Side chains at the interface of a minibinder and a GntR-type domain

The starting design is an 89-residue helical minibinder that sits with its first two helices against the strands and loops of its target, an HTH gntR-type domain-containing protein from Actinomycetes. All structures and effects on binding described here come from prediction, not from laboratory tests.

Target sequence: MNFQPDAEIDHEGPVTPYQQLAGILRARIKRGDWQPNRAISSETQLVQQYGLARTTVRRAIAVLVEEGLVFTVPQRGTYVAPQPEGSDGE

Starting binder sequence: SEEERRQRRRRSMARKWAQFYRNLIEPGESDESLAQFLEGFHEYLMRMPDLEMALAAADAVLAQFRAEGASPELLAMLEEIRRALRAKQ

On binder helix 1, Ser12, Met13 and Lys16 follow the target's tail from Gln83 to Glu85. The binder's Trp17 and Phe20 cover target Phe71 and Pro82, while its Asn23 and Leu24 lie near target Asn37 and Tyr79, respectively. Binder Glu29, in a loop, forms a salt bridge with target Arg76. Helix 2 runs past target Pro74 and Phe71 and reaches Val65 and Glu66.

Each variant makes one mutation in the binder and is compared with the best design so far, which at first is the starting design.

As a result of mutating Leu24 to Ile, predicted affinity holds about level. This helix 1 leucine rests against target Arg76 and Tyr79, with a backbone hydrogen bond to Arg76. Isoleucine keeps that bond but leans toward target Asn37 instead, so either hydrophobic shape seems acceptable. Leucine stays.

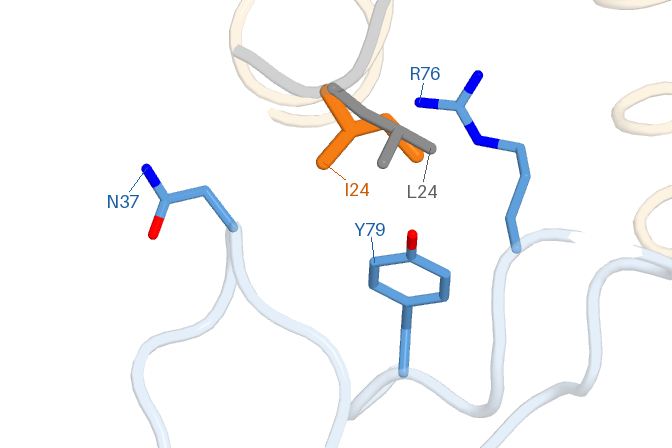
Leu24 to Ile near target Asn37, Arg76 and Tyr79, with the old side chain in gray, the new one in orange and target residues in blue. Only one of the repeated predictions is pictured each time, with dashes for its possible hydrogen bonds; a bond that most other predictions lack is treated as absent in the text.

According to the structural model, Ser12 to Asn leaves binding essentially unaffected. The helix 1 serine touches target Pro84 and Glu85 and hydrogen bonds to the Glu85 backbone, whereas asparagine makes no lasting contact. Contacts this far along the target's tail apparently contribute little. The mutation is not kept.

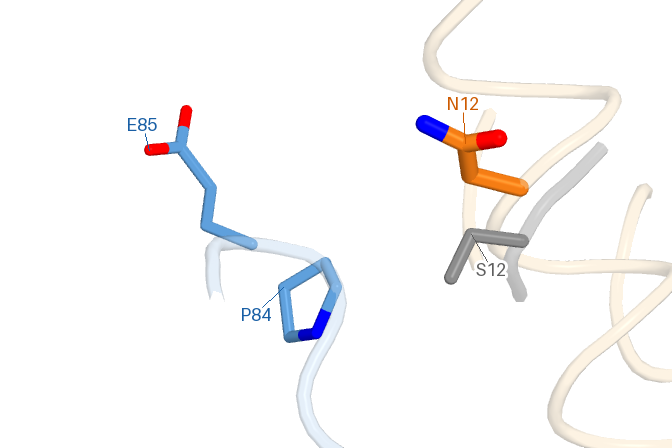
Ser12 to Asn, shown with target Pro84 and Glu85.

With Tyr44 changed to Thr, modelled binding falls below that of the best design so far. From helix 2, the tyrosine ring spans target Gly68, Phe71 and Ala81, but threonine reaches only Phe71. A short, branched side chain probably cannot cover the surface that a flat ring does, and tyrosine is retained.

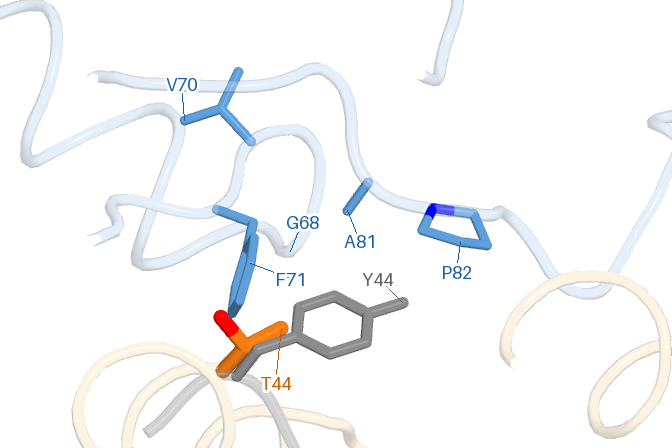
Tyr44 to Thr, with target Gly68, Val70, Phe71, Ala81 and Pro82.

Under Glu39 to Lys, predicted binding to the target is preserved. Glutamate on helix 2 lies against target Pro74, which lysine only grazes, and binder Lys16 loses its side-on contact with target Gln83. Proline offers no charge to pair with, which may be why reversing the charge makes so little difference. Glutamate remains for the next variant.

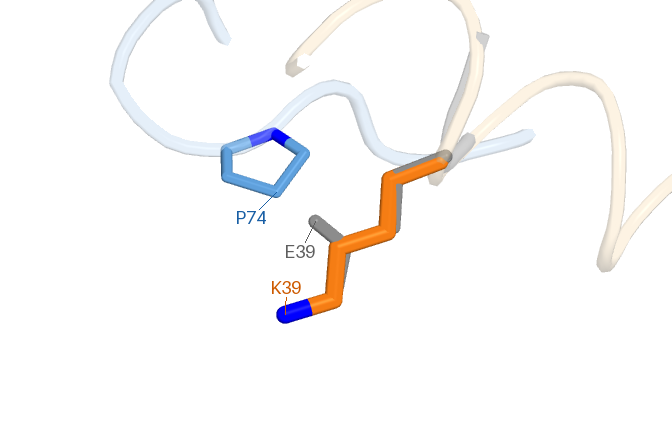
Glu39 to Lys beside target Pro74.

The thing to know about Asn23 to His is that it leaves the predicted interaction much as it was. Both polar side chains sit against target Asn37 from helix 1, and the histidine ring finds no additional partner. The best design so far is unchanged.

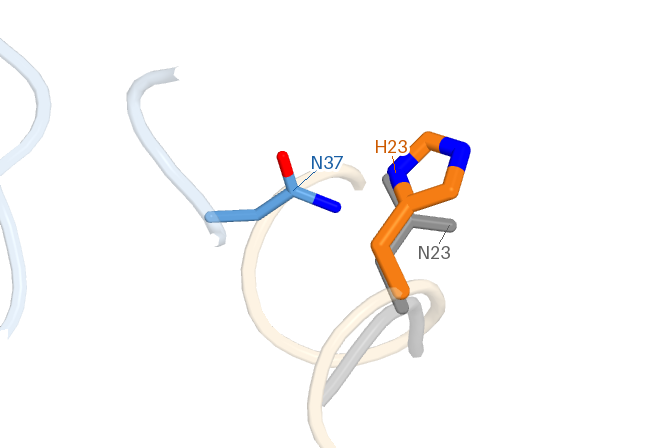
Asn23 to His beside target Asn37.

When Trp17 is mutated to Asp, predicted affinity decreases sharply. The tryptophan on helix 1 lays its broad ring against target Phe71 and Pro82; with aspartate, the model cannot place the binder with confidence. A small, charged group is costly to bury and is likely a poor substitute on this nonpolar surface. The variant is discarded.

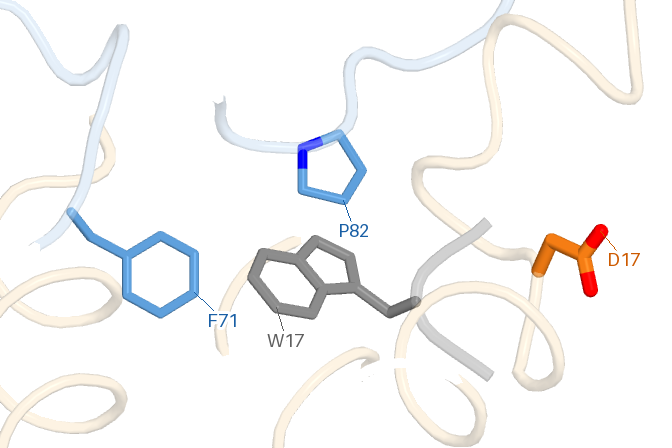
Trp17 to Asp, laid onto the earlier design's pose, with target Phe71 and Pro82.

In the structural model, Phe20 to Leu has no clear effect on binding. Phenylalanine, on helix 1, touches target Pro36, Asn37, Phe71, Tyr79 and Pro82. Leucine keeps only Phe71 and Pro82, while binder Lys16 shifts its packing from target Gln83 to Pro82. Covering the nonpolar center of this patch seems enough to match phenylalanine, but the mutation is not adopted.

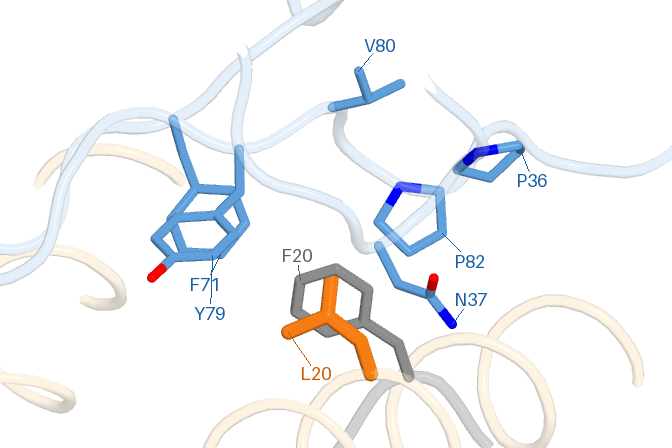
Phe20 to Leu among target Pro36, Asn37, Phe71, Tyr79, Val80 and Pro82.

After Glu39 to Leu, modelled binding moves neither up nor down to any real degree. Leucine rests on target Pro74 as glutamate does. Although a hydrophobic side chain might seem the natural partner for a proline ring, it brings no evident advantage, and this variant is also set aside.

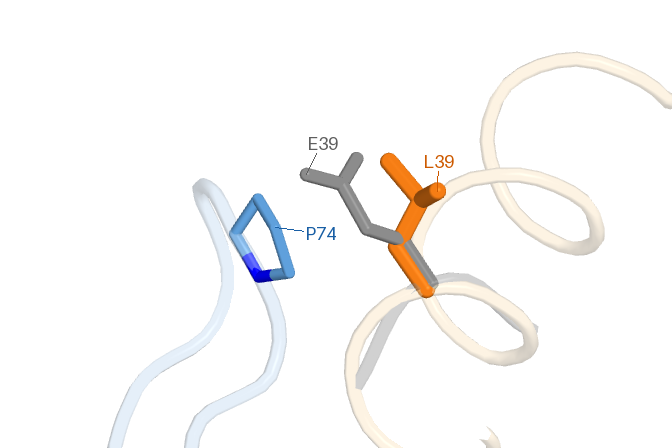
Glu39 to Leu next to target Pro74.

With Ala57 mutated to Val, predicted binding to the target is improved. Neither residue, on helix 3, has a persistent contact with the target. Elsewhere, binder Met13 gains contact with target Pro82 and Gln83, while binder Lys16 stops packing against Gln83. The larger valine may adjust how the binder's helices fit together, although the contacts do not establish a cause. Val57 is carried forward.

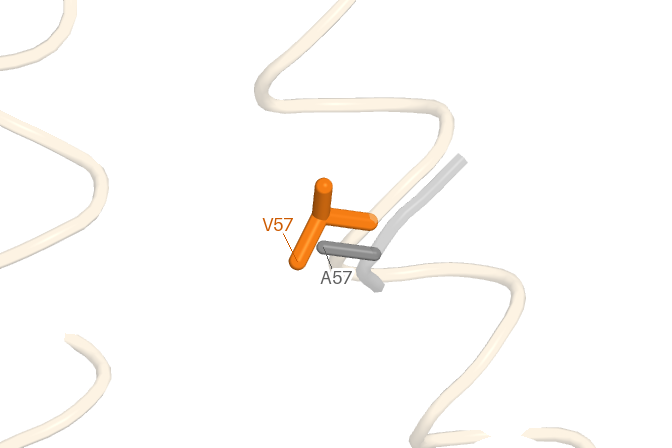
Ala57 to Val, with no target residue close enough to be drawn.

Glu39 to Arg, made in the Val57 design, strengthens the predicted interaction. Arginine only brushes target Pro74, where glutamate rests against it, and binder Gln36 loses a contact with target Gln75. These changes do not explain the gain. Nor is positive charge alone a convincing reason, since lysine was neutral here, albeit before Val57 was present. Arg39 joins the best design so far.

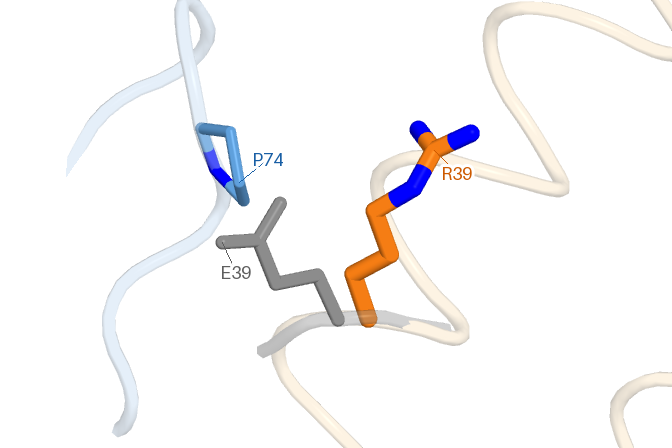
Glu39 to Arg alongside target Pro74.

As a result of Phe41 to Tyr, predicted affinity drops steeply. This helix 2 phenylalanine makes only glancing contact with target Phe71, yet adding a hydroxyl leaves the model without a reliable bound arrangement. So slight a contact does not account for the loss; perhaps the longer, rigid side chain fits badly within the binder itself. Phenylalanine stays.

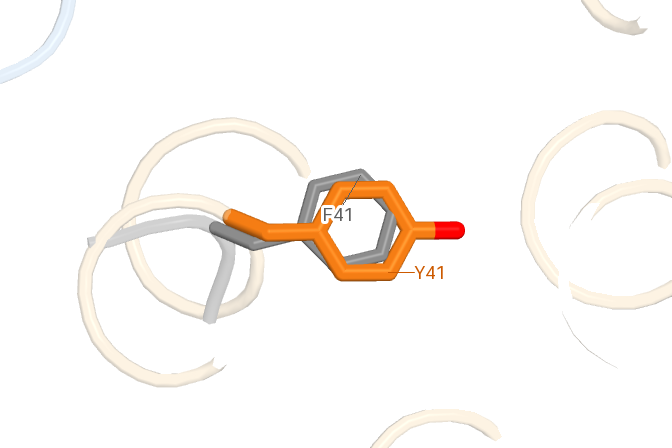
Phe41 to Tyr, with no target residue near enough to be shown.

According to the model, Phe20 to Trp increases binding to the target. In the current design, phenylalanine touches target Asn37, Phe71 and Pro82. Tryptophan keeps these, reaches Tyr79 and adds a hydrogen bond to Asn37 that involves the backbone. Binder Leu24 and Gln36 also settle against target Asn37 and Arg76, respectively, while binder Phe37 loses contact with target Phe71. The larger ring plausibly suits a patch with a nonpolar center and a polar rim. Trp20 is carried forward with Val57 and Arg39.

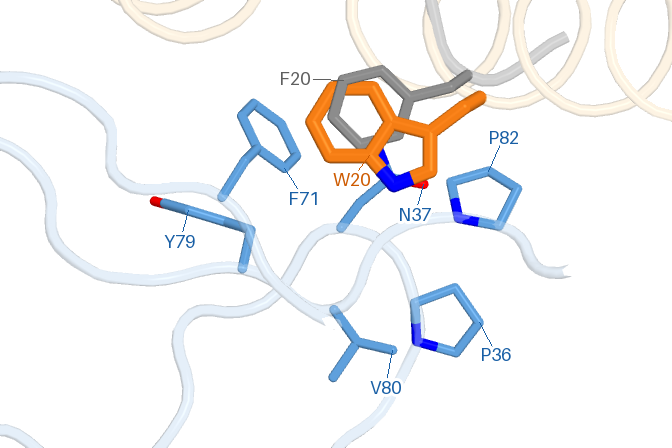
Phe20 to Trp among target Pro36, Asn37, Phe71, Tyr79, Val80 and Pro82.

Changing that Trp20 to Met moves modelled binding downward from the best design so far. Methionine still touches target Asn37, Phe71 and Pro82, but the Tyr79 contact and the hydrogen bond disappear, as does the contact between binder Leu24 and target Asn37. Reversing these gains supports the idea that tryptophan's advantage lies in its extra reach and the bond that accompanies it. Tryptophan is retained.

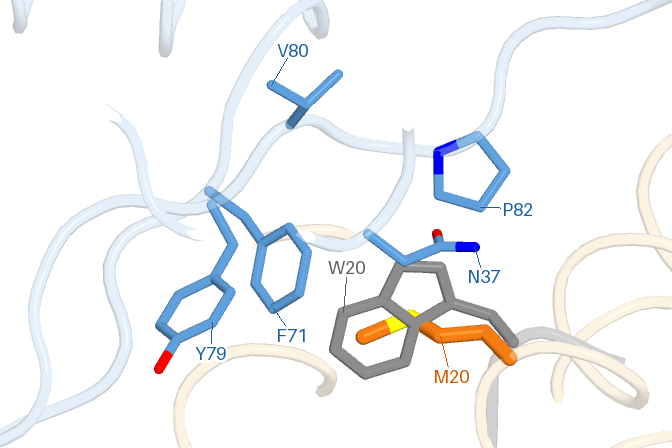
Trp20 to Met, with target Asn37, Phe71, Tyr79, Val80 and Pro82.

Under Tyr44 to Ile, predicted binding is severely impaired. The tyrosine that covers target Gly68, Phe71 and Ala81 is gone, and no dependable placement of the binder emerges. Isoleucine is hydrophobic, but like threonine it branches close to the backbone and has no ring. Together these variants suggest that the site needs tyrosine's length and flat shape, so Tyr44 stays.

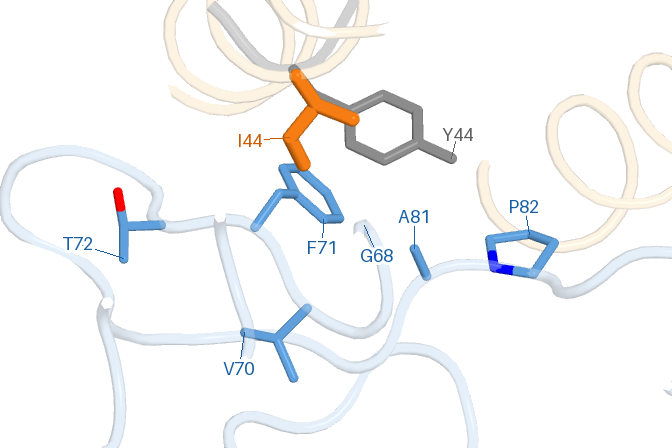
Tyr44 to Ile, laid onto the earlier design's pose, with target Gly68, Val70, Phe71, Thr72, Ala81 and Pro82.

The thing to know about Phe41 to Gln is that the predicted interaction hardly changes. Glutamine skims target Phe71 just as phenylalanine does, and binder Arg9 picks up a contact with target Pro84. Position 41 therefore seems to need no ring and to tolerate a polar group, which points to size or rigidity as tyrosine's problem. The mutation is not kept.

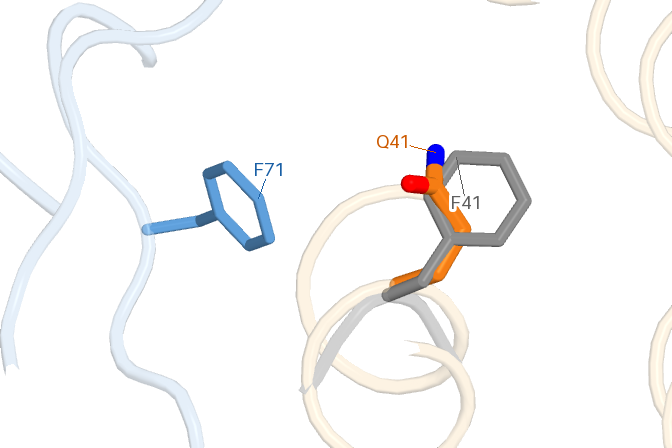
Phe41 to Gln near target Phe71.

With Trp17 mutated to Phe, predicted affinity decreases greatly. Tryptophan now contacts target Ala81 as well as Phe71 and Pro82, and with phenylalanine the binder's position becomes uncertain. Because this replacement is aromatic and uncharged, the earlier result with aspartate is unlikely to reflect charge alone. The site appears to need the full tryptophan side chain, which is retained.

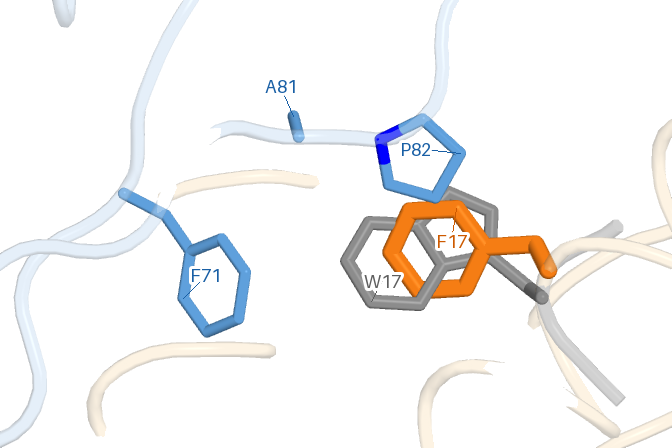
Trp17 to Phe, with target Phe71, Ala81 and Pro82.

According to the structural model, Gly40 to Ile greatly decreases binding. Glycine on helix 2 lies just within reach of the target stretch from Phe71 to Pro74, and the isoleucine variant yields no trustworthy complex. Having no side chain probably lets the helix approach this strand closely, whereas a bulky one would collide with it. Glycine stays.

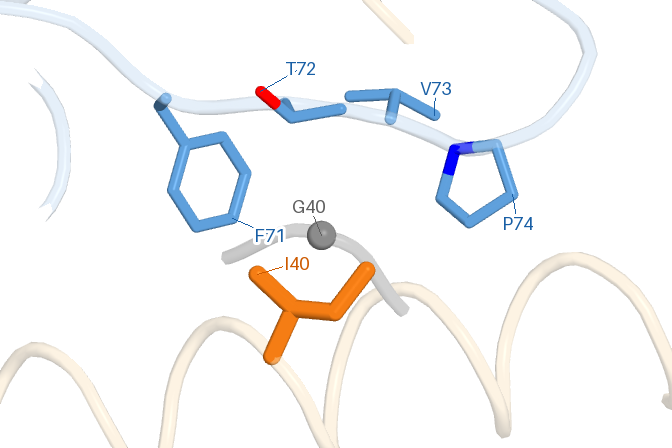
Gly40 to Ile facing target Phe71, Thr72, Val73 and Pro74.

After Leu55 to Gln, modelled binding moves downward. This helix 3 position makes no regular contact with the target in either form, although binder Leu24 loses its contact with target Asn37. The effect is presumably indirect: a polar residue in place of leucine may loosen the packing that supports the binding helices. The variant is dropped.

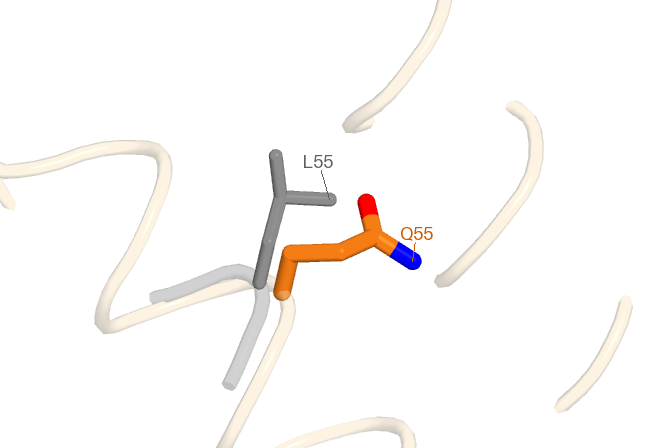
Leu55 to Gln, with no target residue close enough to appear.

Under Glu29 to Asp, predicted binding to the target is heavily impaired. From its loop, glutamate forms a salt bridge with target Arg76, while aspartate has no sustained contact with the target. Binder Leu24 also parts from target Asn37. Aspartate has the same charge but is one methylene group shorter, and apparently cannot span the gap. Glutamate is kept.

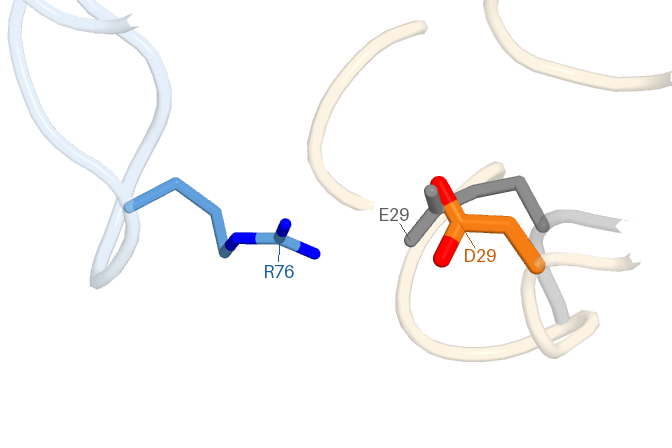
Glu29 to Asp, shown with target Arg76.

The best design overall combines Ala57 to Val, Glu39 to Arg and Phe20 to Trp. It is predicted to bind far better than the starting design, and its interface is modelled with confidence.

Final binder sequence: SEEERRQRRRRSMARKWAQWYRNLIEPGESDESLAQFLRGFHEYLMRMPDLEMALAVADAVLAQFRAEGASPELLAMLEEIRRALRAKQ

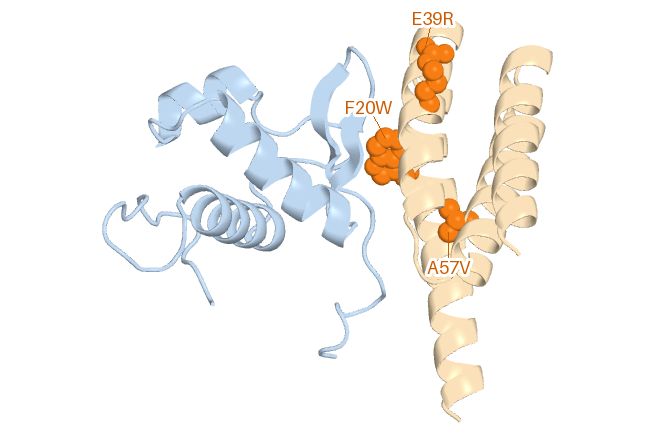
The whole final complex, with the target in pale blue, the binder in pale orange and the side chains that differ from the start as orange spheres.

For this target, the predictions favor large aromatic side chains around its Phe71. On the binder, that means tryptophan at 17 against target Ala81 and Pro82, tryptophan at 20 extending to target Asn37 and Tyr79, and tyrosine at 44 reaching target Gly68 and Ala81. They also favor glutamate at binder position 29, long enough to pair with target Arg76, and glycine at 40, where helix 2 passes close to the target. Arginine at 39, valine at 57 and leucine at 55 are preferred too, for reasons that direct contacts leave open.

The predictions allow more freedom at binder positions 12, 23 and 24, at least for the replacements tried, and accept glutamine at 41. They argue against smaller side chains at 17 or 44, giving up tryptophan at 20, shortening the acid at 29, adding bulk at 40, placing tyrosine at 41 or introducing a polar residue at 55.